# Substitutions in a minibinder against a Leptospira PF12395 domain protein

An aspartate sits in mixed company on the PF12395 domain protein of Leptospira interrogans. A glutamine and an arginine flank it in sequence, while isoleucines, leucines and a tyrosine form a nonpolar surface nearby. Our 85-residue minibinder approaches this site with two helices.

Target sequence: MDLFIIECAKKLDAQNSFCDAIRLIGTALDDYEQLIQDRFWEYRLRTLITQGIFKIEGSLESYSTYKVKLTIK

Starting binder: SLSPAELKQKAKEFNEFGEWFQARANAILEKAKGDKKLHARLLKEQKKLWKDAMYFSAEPDVTVKELLKKIAELKKALAEVEAEV

Folding the sequences together gives this model.
Amino acid sequence: MDLFIIECAKKLDAQNSFCDAIRLIGTALDDYEQLIQDRFWEYRLRTLITQGIFKIEGSLESYSTYKVKLTIK
Amino acid sequence: SLSPAELKQKAKEFNEFGEWFQARANAILEKAKGDKKLHARLLKEQKKLWKDAMYFSAEPDVTVKELLKKIAELKKALAEVEAEV
Repeated sequence: MDLFIIECAKKLDAQNSFCDAIRLIGTALDDYEQLIQDRFWEYRLRTLITQGIFKIEGSLESYSTYKVKLTIK
Repeated sequence: SLSPAELKQKAKEFNEFGEWFQARANAILEKAKGDKKLHARLLKEQKKLWKDAMYFSAEPDVTVKELLKKIAELKKALAEVEAEV
């Protein structure tokens, strides 16, 4: 799941500009080979933010209130 | 804007629906297991329904009452998907 989120973020140009977290989660949900609900995708995204793989803009209150940008190439 | 108590109840209702949805969606796909084309189509339909739930519940001004109405509609829509197997 973690590598898949990173690849989805690259598709959304999140290496170059902030993208909406809800859009990233929606892309991962759409493209993954099985139905994994958004709460599990967001759990992993928040972990990657804590690890510094993504940086955040906005409020972590809800995935509709923040944007993310990749810190890695 | 919603109160903290209503936001908490909203999250609870959405999470309970999520568990119900996943269990029912998995059972539907198990019935389609022997038909690769049907399985792929039903998976796509279930993802569409779940994304509708996800985006609807994420709207900051959606109340618990509105969420419960949407949940009832989505349960009906998933029952229609179930009728295909």

The aspartate is target D38, which lies in a helix just after the loop running from Y32 to Q37. All structures and binding outcomes here are computed, and none has been tested by experiment. Each variant is made from, and compared with, the baseline, meaning the best design so far.

## Variant 1: M54→L + A58→G

In binder helix 2, M54 rests against target I22, I25, D38 and Y63, while A58 only grazes target I22, Y63 and S64. With both substitutions in place, the target is predicted to be engaged less well than by the baseline.

No reliable bound arrangement emerges. Leucine changes the side chain's shape and glycine tends to loosen helices, but this pair cannot tell us which matters.

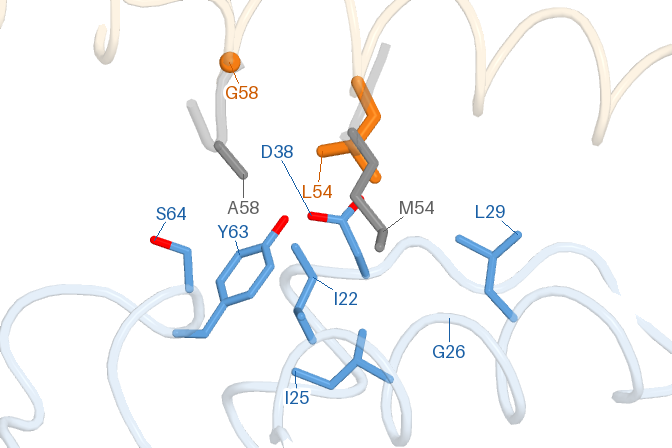
Binder M54→L + A58→G near target I22, I25, D38 and Y63, with old side chains gray, new ones orange and target residues blue. In every panel, a dashed line is a polar contact in that particular model; a bond that most other predictions lack is treated as absent in the text.

## Variant 2: Y55→I

Binder Y55, also in helix 2, leans on target I22. On changing it to isoleucine, predicted binding goes down.

The binder's placement becomes uncertain. A short, branched side chain may be unable to cover I22 as the broad ring does.

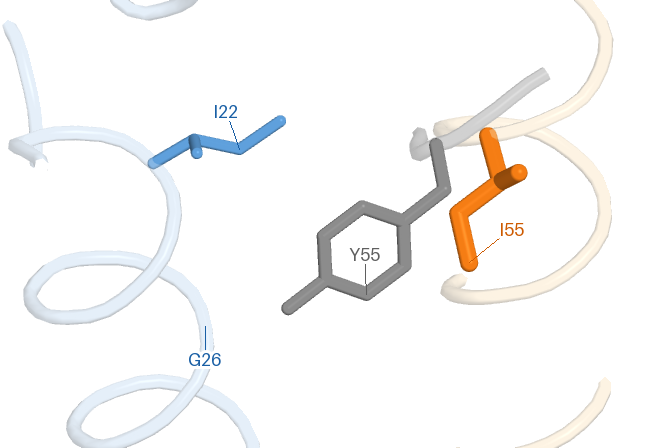
Binder Y55→I beside target I22 and G26.

## Variant 3: M54→L

This time binder M54 changes alone, amid target I22, I25, D38 and Y63. Relative to the baseline, M54→L is expected to bind worse.

The new contacts cannot be read with confidence, but leucine carries a cost even without the glycine at 58. Flexible, unbranched methionine probably fits this patch better.

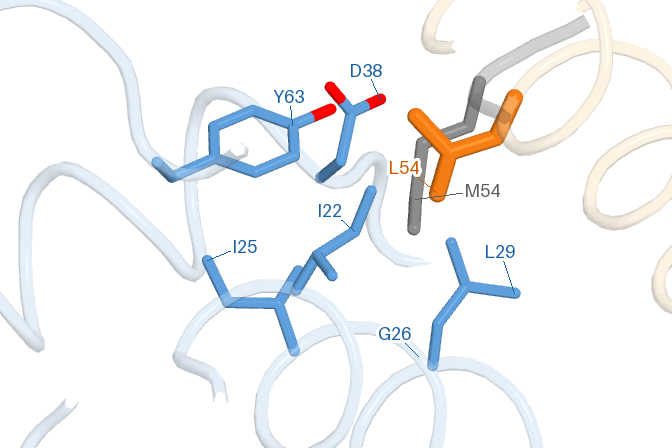
Binder M54→L among target I22, I25, D38 and Y63.

## Variant 4: W50→M

Binder W50 in helix 2 spans target L29, L35, Q37 and D38, and hydrogen-bonds to D38. The W50→M variant shows improved binding in the prediction and becomes the baseline.

M50 touches only target L29. Elsewhere, binder Q22 gains hydrogen bonds to the backbone of target L35 and Q37, and binder M54 reaches target G26. Binder G18 loses its backbone hydrogen bond to Q37, and binder K47 and K51 lose contact with target L35 and L29, respectively. Removing the bulky ring may let helix 1 settle better against the target loop, so a side chain with many contacts is not necessarily the best fit.

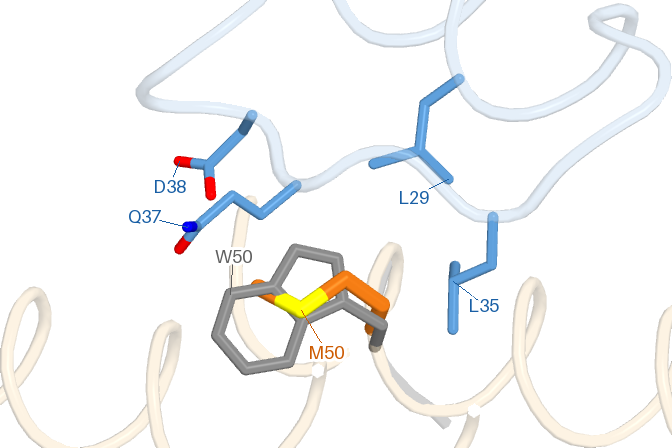
Binder W50→M with target L29, L35, Q37 and D38.

## Variant 5: K47→R

Binder K47 in helix 2 lies along target L29 and D30 and hydrogen-bonds to the backbone of D30 and Y32. The K47→R form is predicted to grip the target far less tightly.

No dependable model of the complex results. Arginine keeps the positive charge, so shape is the likely problem: its broad, flat tip may not fit where lysine's compact amino group meets the backbone.

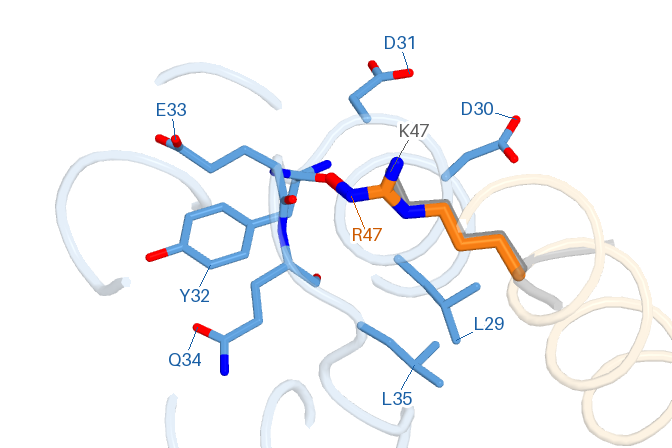
Binder K47→R beside target L29, D30, Y32 and neighboring residues.

## Variant 6: M54→L

With M50 now in the binder, M54 touches target G26 as well as I22, I25, D38 and Y63. For the M54→L variant on this background, computed binding deteriorates.

L54 keeps all those partners except G26, and binder Q22, Y55 and A58 gain contact with target Q37, G26 and I22, respectively. These contacts do not readily explain the decline. Still, leucine fares worse on both backgrounds, which suggests a preference for methionine's shape.

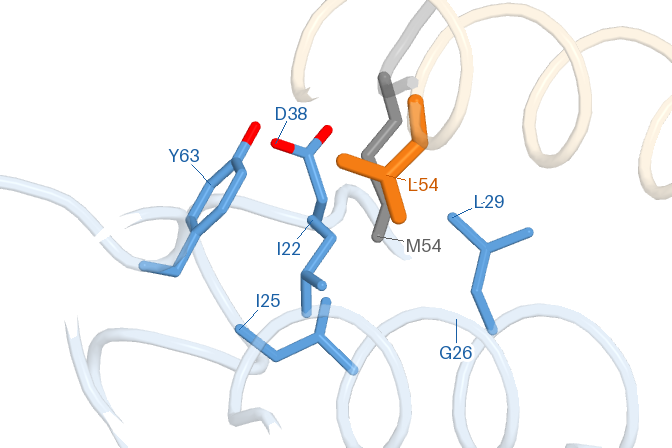
Binder M54→L with target I22, I25, G26, D38 and Y63.

## Variant 7: Y55→M

We return to binder Y55 and its contact with target I22. With Y55→M in place, the target is predicted to be engaged far less well than by the baseline.

The binder cannot be placed reliably. Neither branched isoleucine nor flexible methionine stands in for tyrosine, so nonpolar character alone seems insufficient here.

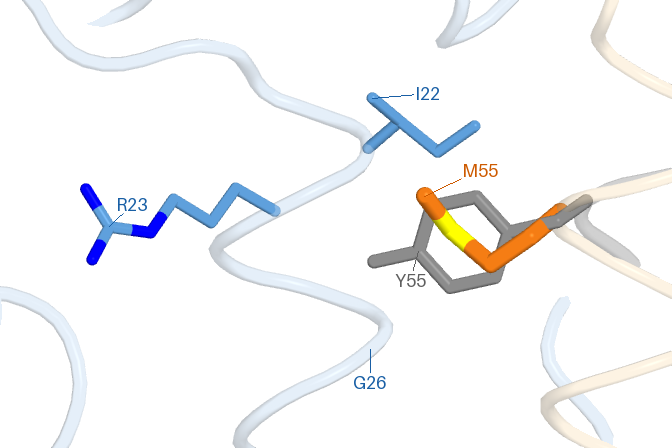
Binder Y55→M near target I22, R23 and G26.

## Variant 8: N15→F

In binder helix 1, N15 rests against target R39. On replacing it with phenylalanine, predicted binding stays about the same, and the baseline keeps N15.

F15 lies against the same arginine. A small amide and an aromatic ring serve similarly, suggesting a tolerant position.

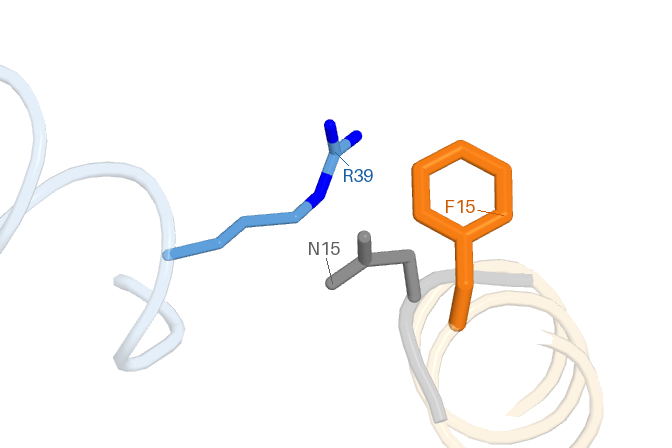
Binder N15→F beside target R39.

## Variant 9: F21→D

Binder F21 in helix 1 meets L35 in the target loop. Relative to the baseline, F21→D is expected to bind worse.

The modelled complex is too uncertain to give contacts. Aspartate probably removes nonpolar cover from L35 and puts a charge where it is costly to bury.

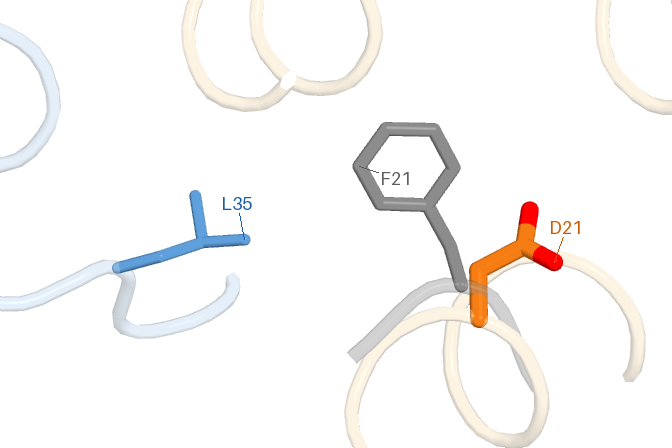
Binder F21→D beside target L35.

## Variant 10: K51→N

Binder K51 in helix 2 lies against target D30 and forms a salt bridge with it. The K51→N variant shows reduced binding in the prediction.

N51 hydrogen-bonds to the backbone of target G26 and touches target L29, while binder M54 loses target I25. The shorter, neutral side chain finds new partners, but they apparently do not make up for the lost charge pair and packing.

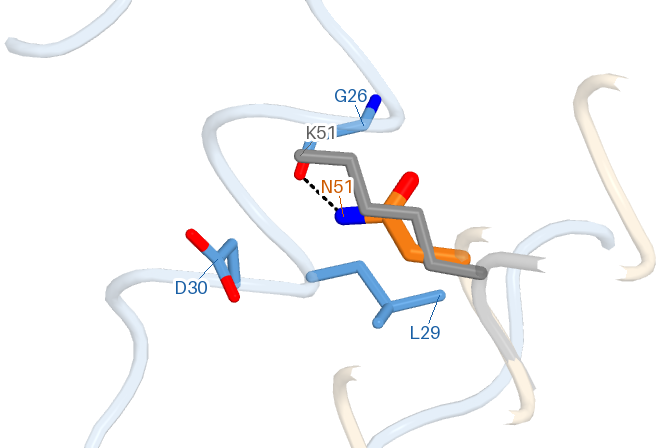
Binder K51→N with target G26, L29 and D30.

## Variant 11: L43→M + K51→Y

In binder helix 2, L43 touches target L35, and K51 pairs with target D30. The doubly substituted form is predicted to grip the target far less tightly.

There is no trustworthy geometry to inspect. Tyrosine cannot make the salt bridge, which fits the asparagine result, but methionine at 43 may share the blame.

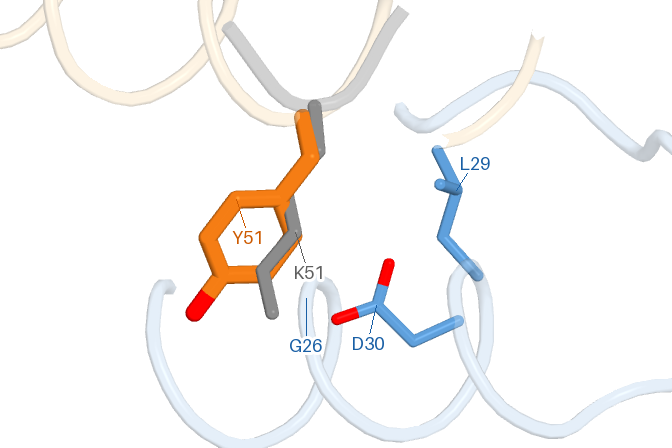
Binder K51→Y near target G26, L29 and D30.

## Variant 12: A58→K

Binder A58 in helix 2 makes only glancing contact with target I22, Y63 and S64. For the A58→K variant, computed binding persists roughly unchanged, so A58 stays.

K58 lies against those residues more fully and forms a salt bridge with target E42. Binder G18 regains its backbone hydrogen bond to target Q37 and binder K51 reaches target G26, but binder M54 loses G26 and Y63. The gains and losses may simply cancel.

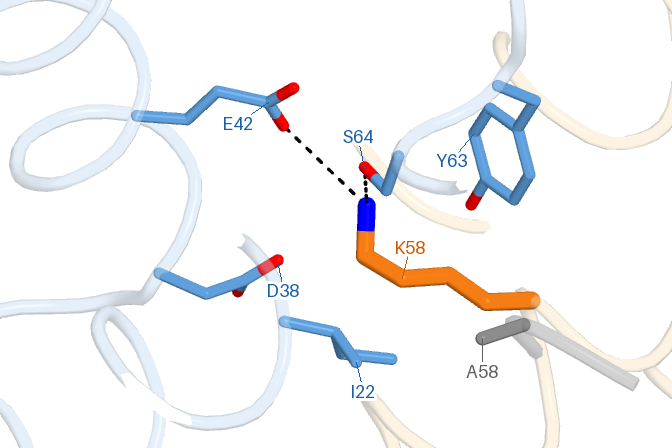
Binder A58→K with target I22, E42, Y63 and S64.

## Variant 13: M50→I + K51→S

Binder M50 touches target L29, and its neighbor K51 bridges to target D30. With both substitutions in place, the target is predicted to be engaged less well than by the baseline.

The bound arrangement is unresolved. Serine gives up the charge, and isoleucine branches close to the helix backbone. Either could hurt, and their effects cannot be separated here.

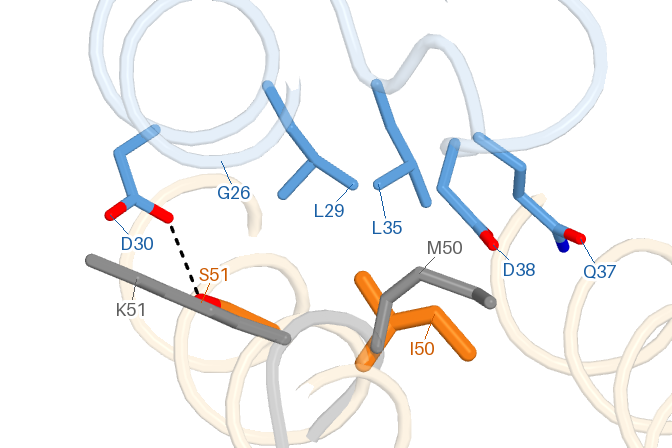
Binder M50→I + K51→S near target L29, D30, L35 and D38.

## Variant 14: K47→T

Binder K47 reaches across target L29 and D30 to the backbone of D30 and Y32. On shortening it to threonine, predicted binding goes down sharply.

Again, no reliable placement is found. Threonine is probably too short for those hydrogen bonds. Together with the arginine result, this suggests that both lysine's reach and its small charged tip matter.

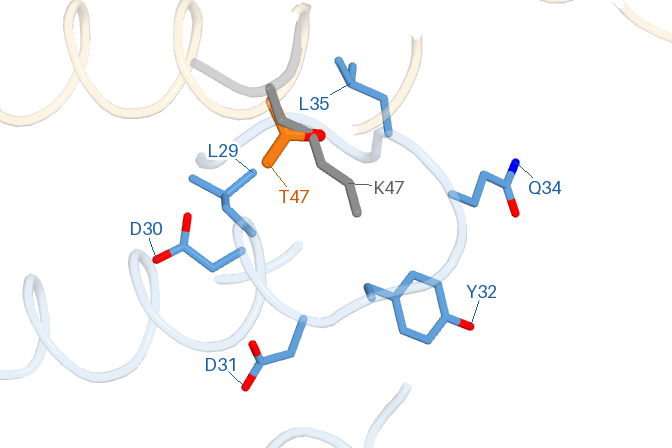
Binder K47→T beside target L29, D30, Y32 and L35.

## Variant 15: F14→H

Binder F14 in helix 1 holds its nonpolar ring against target D38. The F14→H variant shows greatly improved binding in the prediction and becomes the baseline.

H14 hydrogen-bonds to D38. Binder Q22 now rests against target Q37 but gives up its bond to the backbone of target L35. The likely benefit is that a carboxylate, which is costly to shield from water, gains a compact polar partner.

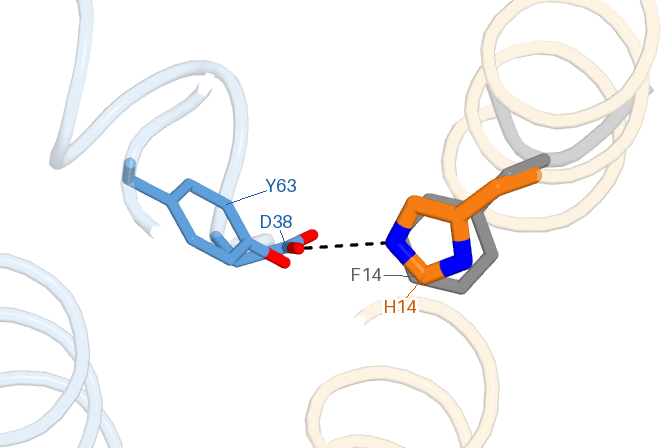
Binder F14→H with target D38 and Y63.

## Variant 16: H14→W

Binder H14, with its hydrogen bond to target D38, is now exchanged for tryptophan. The H14→W form is predicted to grip the target far less tightly, so histidine stays.

W14 still hydrogen-bonds to D38 and also presses against it. Binder M50 gains target Q37, while binder M54 loses target G26. The hydrogen bond alone therefore cannot explain histidine's advantage. Both phenylalanine and tryptophan may crowd the aspartate with too much nonpolar surface.

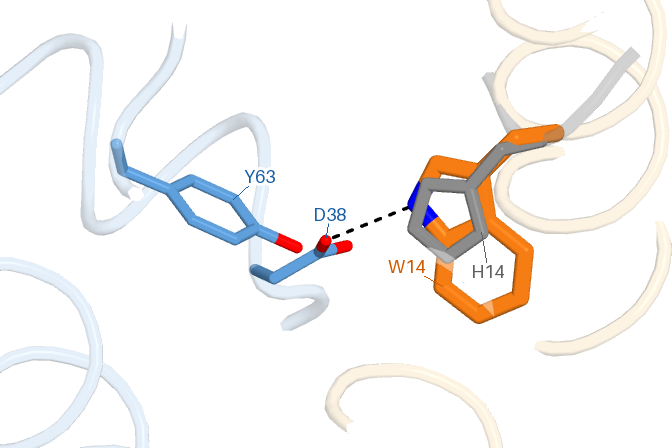
Binder H14→W with target D38 and Y63.

## Variant 17: L7→K + L29→A

Binder L7 and binder L29, both in helix 1, have no consistent contact with the target. For this variant, computed binding improves, and both substitutions enter the baseline.

K7 forms a salt bridge with target E61, while A29 still has no steady partner. Binder A25 and L43 gain target L35 and Q34, respectively, and binder Q22 trades its packing against target Q37 for a renewed bond to the L35 backbone. The new charge pair is a plausible cause, as is a small adjustment around the loop, but neither substitution is tested alone.

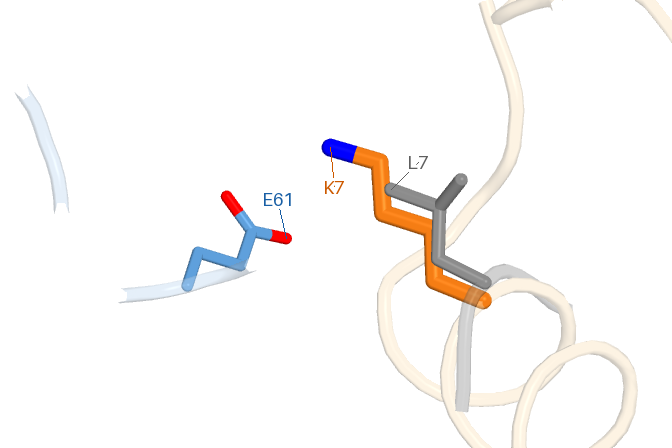
Binder L7→K beside target E61.

## Variant 18: E19→D

Binder E19 in helix 1 forms a salt bridge with target R39. With E19→D in place, the target is predicted to be engaged about as well as by the baseline, which keeps E19.

D19 preserves the salt bridge and adds a hydrogen bond to target Q37. Either acid seems able to reach the arginine, and the extra bond brings no evident benefit.

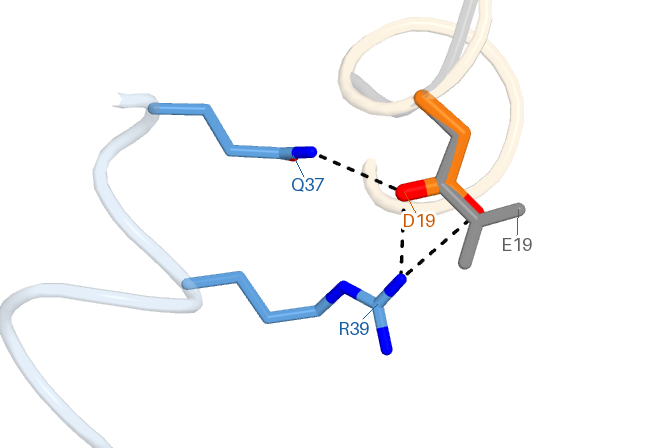
Binder E19→D with target Q37 and R39.

## What this target wants from a binder

The best design overall is variant 17, which carries L7→K + F14→H + L29→A + W50→M. It is predicted to bind far better than the start, and its interface is modelled with confidence.

Final binder: SLSPAEKKQKAKEHNEFGEWFQARANAIAEKAKGDKKLHARLLKEQKKLMKDAMYFSAEPDVTVKELLKKIAELKKALAEVEAEV

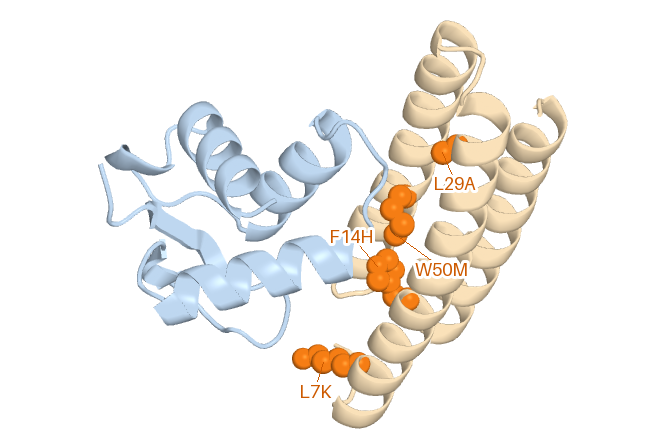
The whole final complex, with the target pale blue, the binder pale orange and side chains that differ from the start as orange spheres.

On binder helix 2, the predictions favor lysine at 47 for the backbone of target D30 and Y32, and lysine at 51 for the charge of D30. They favor flexible methionines at 50, against target L29, and at 54, among target I22, I25 and Y63, with tyrosine at 55 covering I22.

On binder helix 1, they favor a small polar ring, histidine, at 14 facing target D38. Phenylalanine at 21 joins binder A25 and L43 around target L35, while binder Q22 bonds to the loop backbone. Either acid at 19 suits target R39, and lysine at 7, facing target E61, is favored in combination with alanine at 29. Positions 15 and 58 tolerate the substitutions tried singly.

The predictions argue against tryptophan at 14 or 50, leucine at 54, aspartate at 21, and giving up the ring at 55 or the charge at 51. At 47, even the seemingly conservative arginine is strongly disfavored.